Student: The target is a bacterial phosphoesterase: MKIVVMSDTHLERVTDRFESLCAAYCEGADLVIHLGDWARHSVLNFLERYPLEAVAGNMDDSGIHERLPVKKVIRVRGHRLGIIHGWGSPVGLRHRLMDEFENVEAILFGHTHQALQLVEHGIFWFNPGSVYLGRGERANSLGILNIEDRITGEIVTL

The starting nanobody, numbered sequentially, is: DVQLVESGGGLVQPGGSLRLSCAASGDILYLILAGWYRQAPGKQRELVATIDHFGRTKYADSVKGRFTISRDNAKNTVYLQMNSLRPEDTAVYYCNALASISRDEVEDYWGQGTLVTVSS

Tutor: Every structure and binding effect here is computed, not measured.

Student: Does predicted binding rise after p.Val106Lys?

Tutor: No, it falls sharply. In the binder's CDR3, Val106 packs against target Glu53 and Ile74 while its backbone pairs with Val73 and Arg75. The lysine variant has no reliable pose. Perhaps a long, charged side chain cannot fit beside that strand.

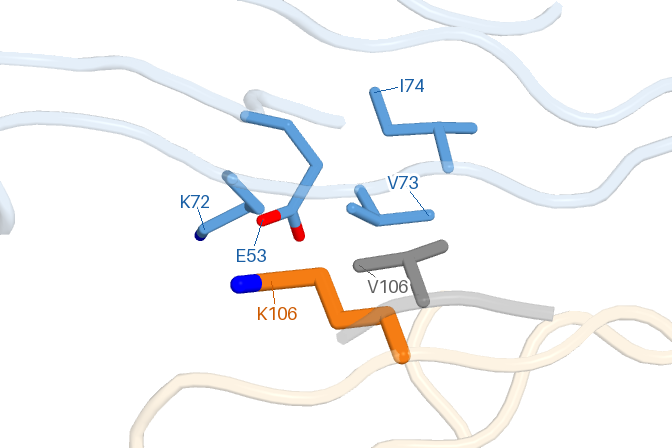
p.Val106Lys is overlaid on the earlier pose near target Glu53 and Ile74, with the old side chain gray, the new orange and the target blue. Throughout, dashed lines are the polar contacts of just the one model drawn; a bond that most other predictions lack is treated as absent in the text.

Student: Does p.Arg103Thr do anything to binding?

Tutor: Yes, it is predicted to weaken it. Arg103 in CDR3 hydrogen-bonds to the target backbone at Glu66 and Leu68 and lies against Leu68 and Pro69. Threonine probably cannot reach that far, and the pose becomes uncertain.

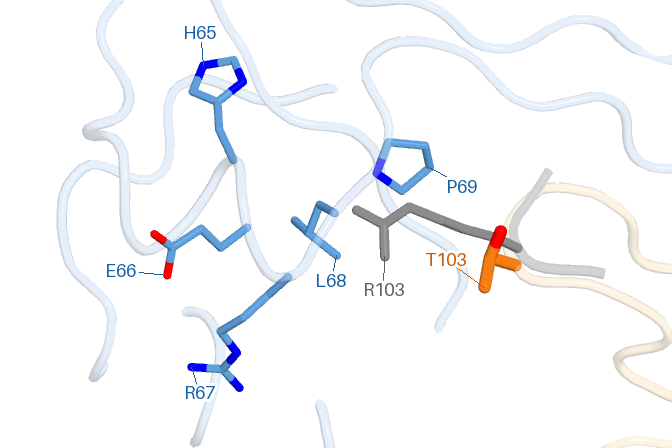
p.Arg103Thr is shown with target Glu66, Leu68 and Pro69.

Student: If we make p.Arg56Thr, do we lose affinity?

Tutor: Yes, predicted affinity falls. This CDR2 arginine hydrogen-bonds to the backbone of target Arg49 and rests on Arg49 and Tyr50. With threonine no dependable pose emerges, so length may matter here too.

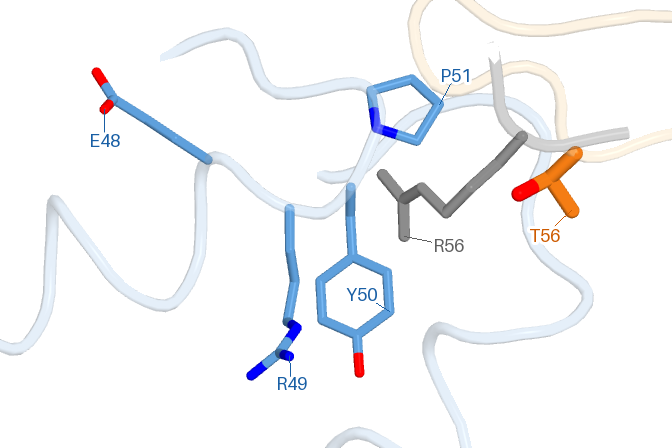
p.Arg56Thr is shown with target Arg49 and Tyr50.

Student: Does p.Asp108Glu raise, lower or preserve binding?

Tutor: It raises predicted binding greatly, giving a new incumbent. Both acids at this CDR3 position form a salt bridge with target Arg77, hydrogen-bond to the backbone at Arg75 and Arg77, and touch Val76. Glutamate also packs against Arg77, suggesting that its extra carbon improves the fit. Elsewhere, binder Trp110 leaves Arg77, and binder Tyr30 gains a hydrogen bond to target Glu53.

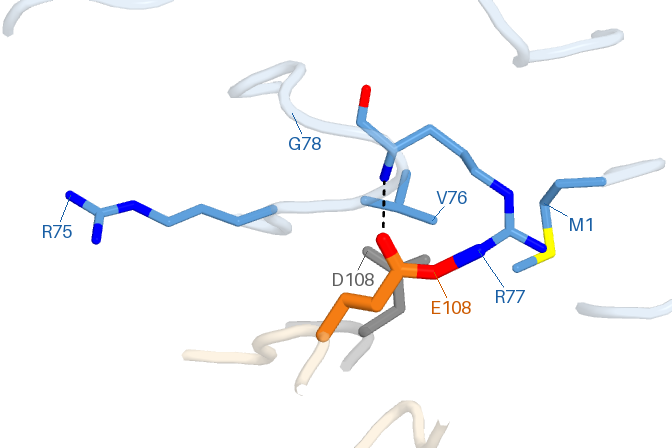
p.Asp108Glu is shown with target Arg75, Val76 and Arg77.

Student: Does p.Val106Thr weaken or strengthen the grip?

Tutor: It strengthens the modelled grip and is carried forward. Threonine keeps valine's packing and backbone pairing and adds hydrogen bonds to target Glu53 and Lys72, while binder Tyr30 loses its bond to Glu53. A compact residue less greasy than valine may suit these charged neighbours, though the new bonds need not be the cause.

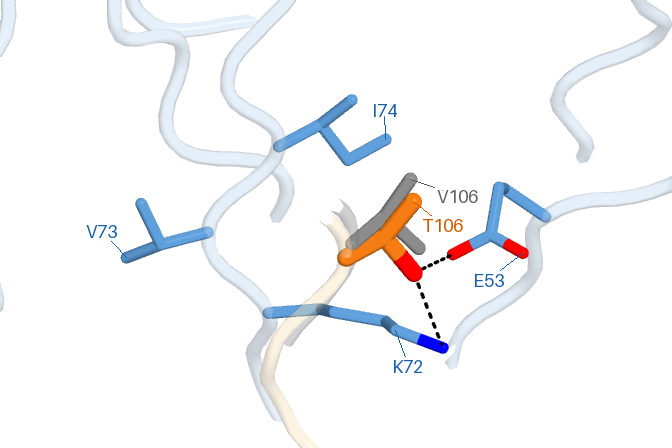
p.Val106Thr is shown with target Glu53, Lys72 and Ile74.

Student: Quick check on p.Leu33Lys: gain, loss or wash?

Tutor: A predicted loss. Leu33 in CDR1 packs against target Asp30. Lysine instead makes a salt bridge to it and a hydrogen bond to its backbone, while binder Arg56 loses its packing on target Tyr50. The new bonds may not repay the cost of stripping water from the charges.

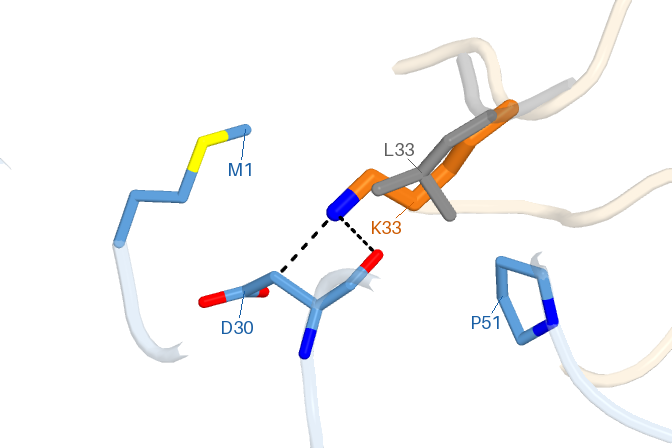
p.Leu33Lys is shown with target Asp30 and Pro51.

Student: Does binding rise after p.Ile32Leu with p.Glu107Tyr?

Tutor: Yes, it rises in the prediction, and both join the incumbent. Leu32 in CDR1 sits against target Pro51 and Glu53, as isoleucine does. In CDR3, Tyr107 keeps glutamate's packing on target Arg75 but trades the salt bridge there for a hydrogen bond to Arg80. Binder Thr106 stops packing on Ile74. Neither replacement can be credited separately.

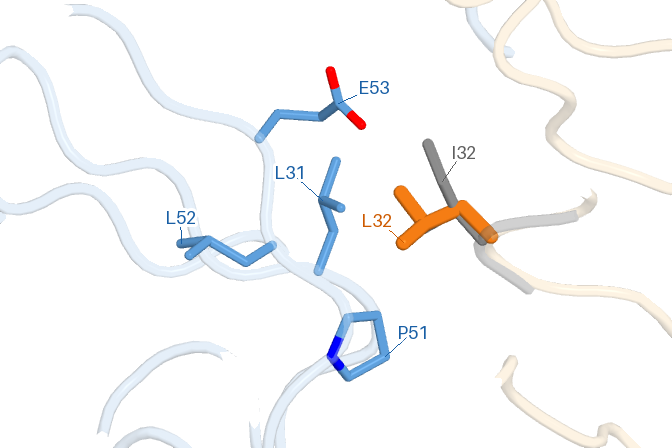
p.Ile32Leu is shown with target Pro51 and Glu53.

Student: Do p.Phe54Ala and p.Asp104Thr together do anything to binding?

Tutor: Yes, they are predicted to strengthen it, and both are kept. In CDR2, Phe54 packs on target Glu48 and Arg49, whereas alanine only grazes Arg49. In CDR3, Thr104 retains the backbone bond to target Val73 but gives up aspartate's contact with Lys72. Binder His53 now packs against target Pro51. The loops may settle better, but the contacts don't show which replacement helps.

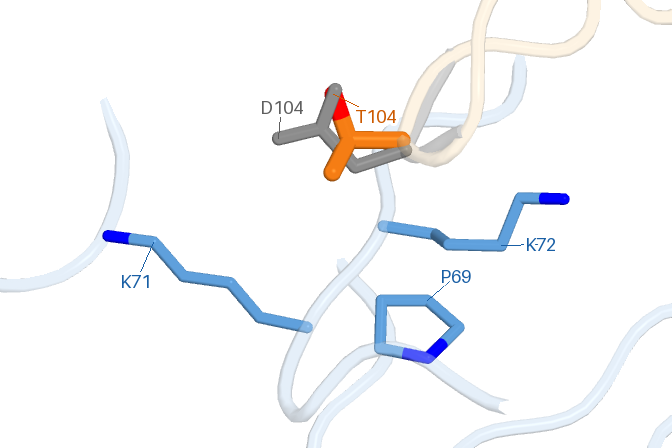
p.Asp104Thr is shown with target Pro69, Lys71 and Lys72.

Student: If we make p.Thr106Ala, do we lose affinity?

Tutor: No, predicted affinity is about the same, and the incumbent keeps threonine. Alanine loses the hydrogen bond to target Glu53 but preserves the packing there and the backbone pairing. Binder Leu32, Leu98 and Ser100 pick up contacts with target Leu52, Val76 and Lys72, respectively. The hydroxyl therefore seems dispensable, provided the residue stays small.

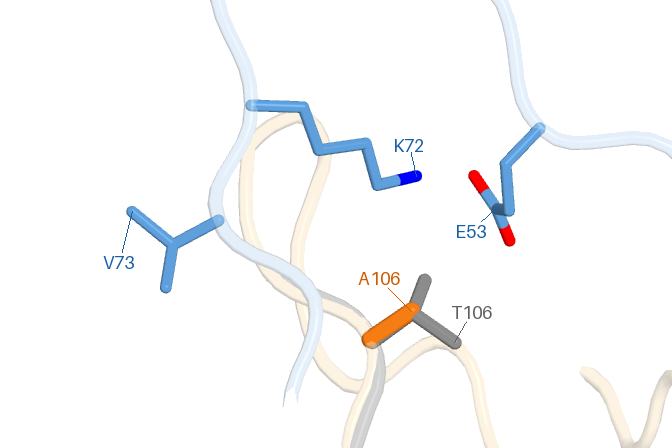
p.Thr106Ala is shown with target Glu53, Lys72 and Val73.

Student: Does p.Arg56Asp with p.Glu105Leu raise, lower or preserve binding?

Tutor: The pair lowers predicted binding steeply. Asp56 loses arginine's bond to the backbone of target Arg49 and finds no lasting contact. Position 105 in CDR3 only brushes target Lys72 and Val73 with either residue. Given the earlier threonine result, losing Arg56 is a plausible cause, but Leu105 could contribute.

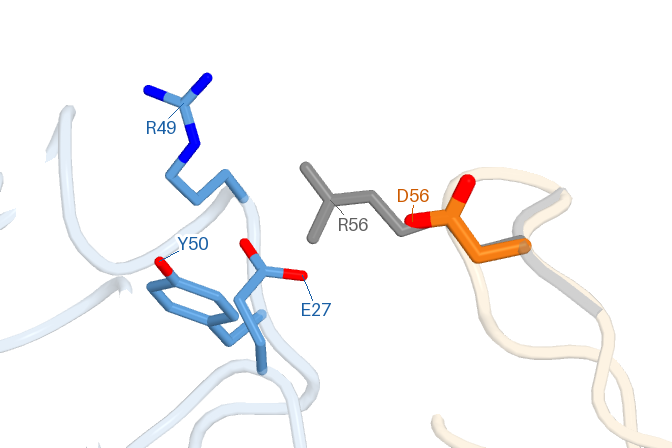
p.Arg56Asp is shown with target Glu27, Arg49 and Tyr50.

Student: Does p.Leu98Ser weaken or strengthen the grip?

Tutor: It greatly weakens the modelled grip. Leu98 in CDR3 packs against target Leu31, and the serine variant cannot be placed with confidence. A small polar side chain probably leaves that hydrophobic spot poorly covered.

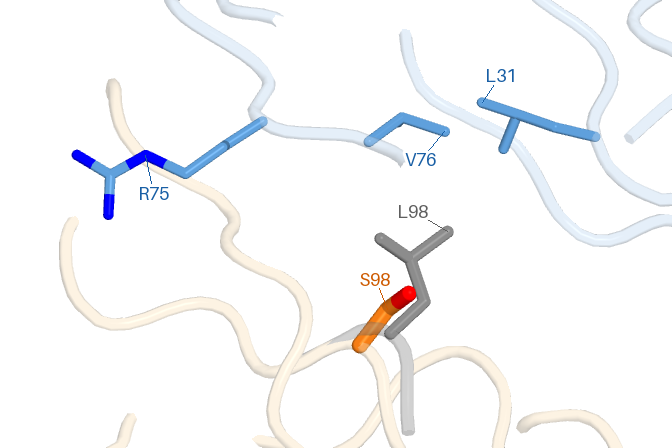
p.Leu98Ser is shown with target Leu31 and Val76.

Student: And p.Asn96Tyr: gain, loss or wash?

Tutor: A computed loss. Asn96, at the base of CDR3, hardly reaches target Arg77, and tyrosine only skims Arg77 and Met1. Such faint contacts don't explain the drop.

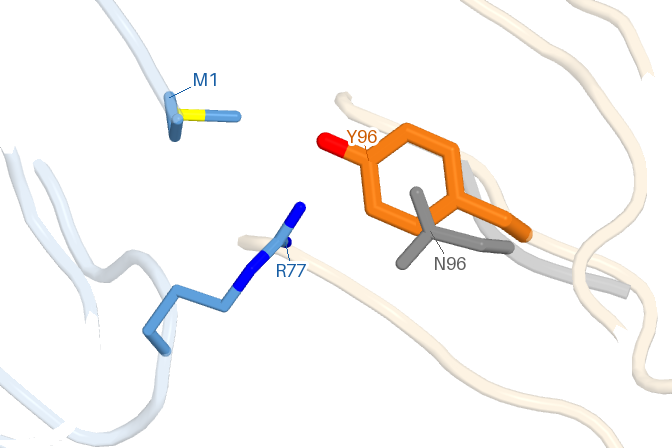
p.Asn96Tyr is shown with target Met1 and Arg77.

Student: Does binding rise after p.Leu32Phe?

Tutor: No, predicted binding falls a long way. Phenylalanine keeps leucine's contacts with target Pro51 and Glu53 and adds Leu52, while binder Lys58 gains a hydrogen bond to the backbone of target Gly28. Despite the added contacts, the rigid ring may be too bulky for the interface to sit well.

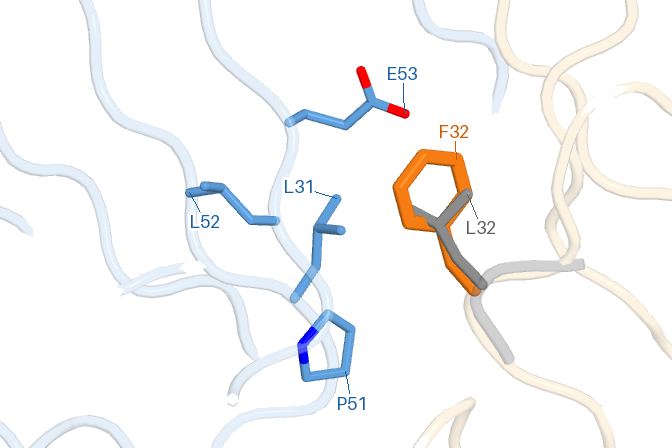
p.Leu32Phe is shown with target Pro51, Leu52 and Glu53.

Student: Do p.Leu32Tyr and p.Glu108Val together do anything to binding?

Tutor: Yes, they weaken it severely in the prediction, leaving no trustworthy pose. Tyrosine puts another ring where leucine meets target Pro51 and Glu53, and valine cannot make glutamate's salt bridge to target Arg77. Either or both could be responsible.

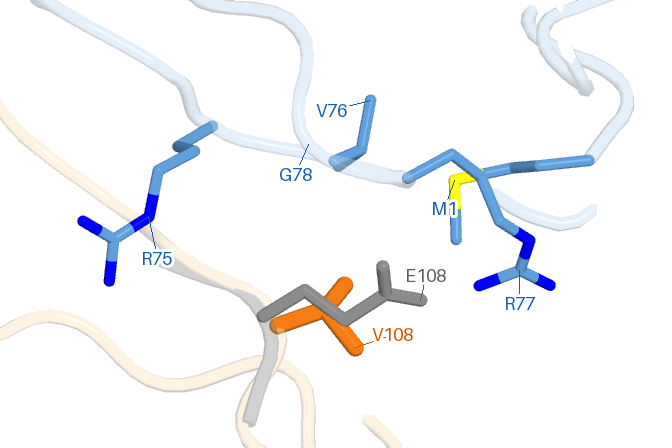
p.Glu108Val is overlaid on the earlier pose near target Arg75, Val76 and Arg77.

Student: If we make p.His53Glu and p.Thr104Met, do we lose affinity?

Tutor: Yes, predicted affinity falls heavily, and the pose is unresolved. In the incumbent, CDR2's His53 hydrogen-bonds to the backbone of target Glu48 and packs on Tyr50 and Pro51, while Thr104 pairs with target Val73. Glutamate might be repelled near Glu48, or methionine might disturb the pairing. This step cannot separate the two.

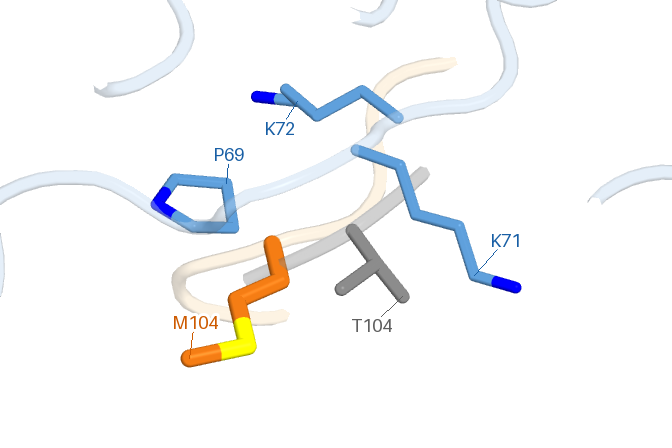
p.Thr104Met is overlaid on the earlier pose near target Pro69, Lys71 and Lys72.

Student: Which design is best overall?

Tutor: The incumbent carrying p.Ile32Leu, p.Phe54Ala, p.Asp104Thr, p.Val106Thr, p.Glu107Tyr and p.Asp108Glu. It has a confidently modelled interface and is predicted to bind far better than the starting design.

Its sequence is: DVQLVESGGGLVQPGGSLRLSCAASGDILYLLLAGWYRQAPGKQRELVATIDHAGRTKYADSVKGRFTISRDNAKNTVYLQMNSLRPEDTAVYYCNALASISRTETYEYWGQGTLVTVSS

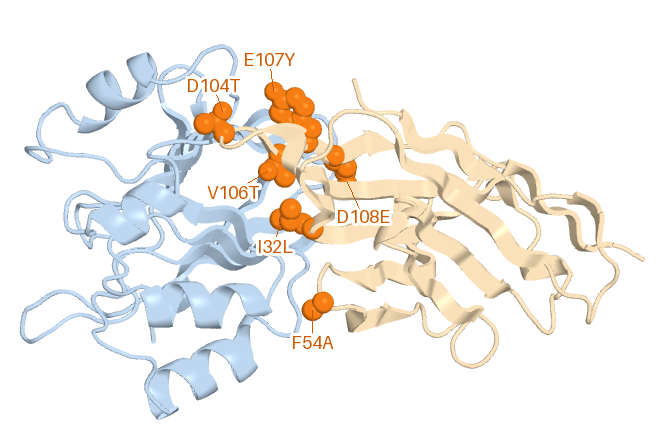
The whole final complex is shown with the target pale blue, the binder pale orange and the changed side chains as orange spheres.

Student: So what does this target want from a binder?

Tutor: The predictions favor a CDR3 whose backbone, at positions 104, 106 and 108, pairs with the target strand through Val73 and Arg75. Along it they favor glutamate at 108 for target Arg77, the largest gain from a single replacement, and a small residue at 106, threonine or alanine. They also favor leucine at 98 to cover target Leu31, and arginines at 56 and 103 to reach the target backbone.

Around target Pro51 and Asp30, they favor aliphatic side chains at binder positions 32 and 33. The best design also has His53 against target Tyr50 and Pro51, along with Ala54, Thr104 and Tyr107, though none of these is tested alone.

The predictions argue against lysine at 33 or 106, aromatic rings at 32, tyrosine at 96, and shortening the side chains at 56, 98 or 103. An added salt bridge or extra packing can still accompany weaker predicted binding, so fit appears to matter more than simply adding contacts.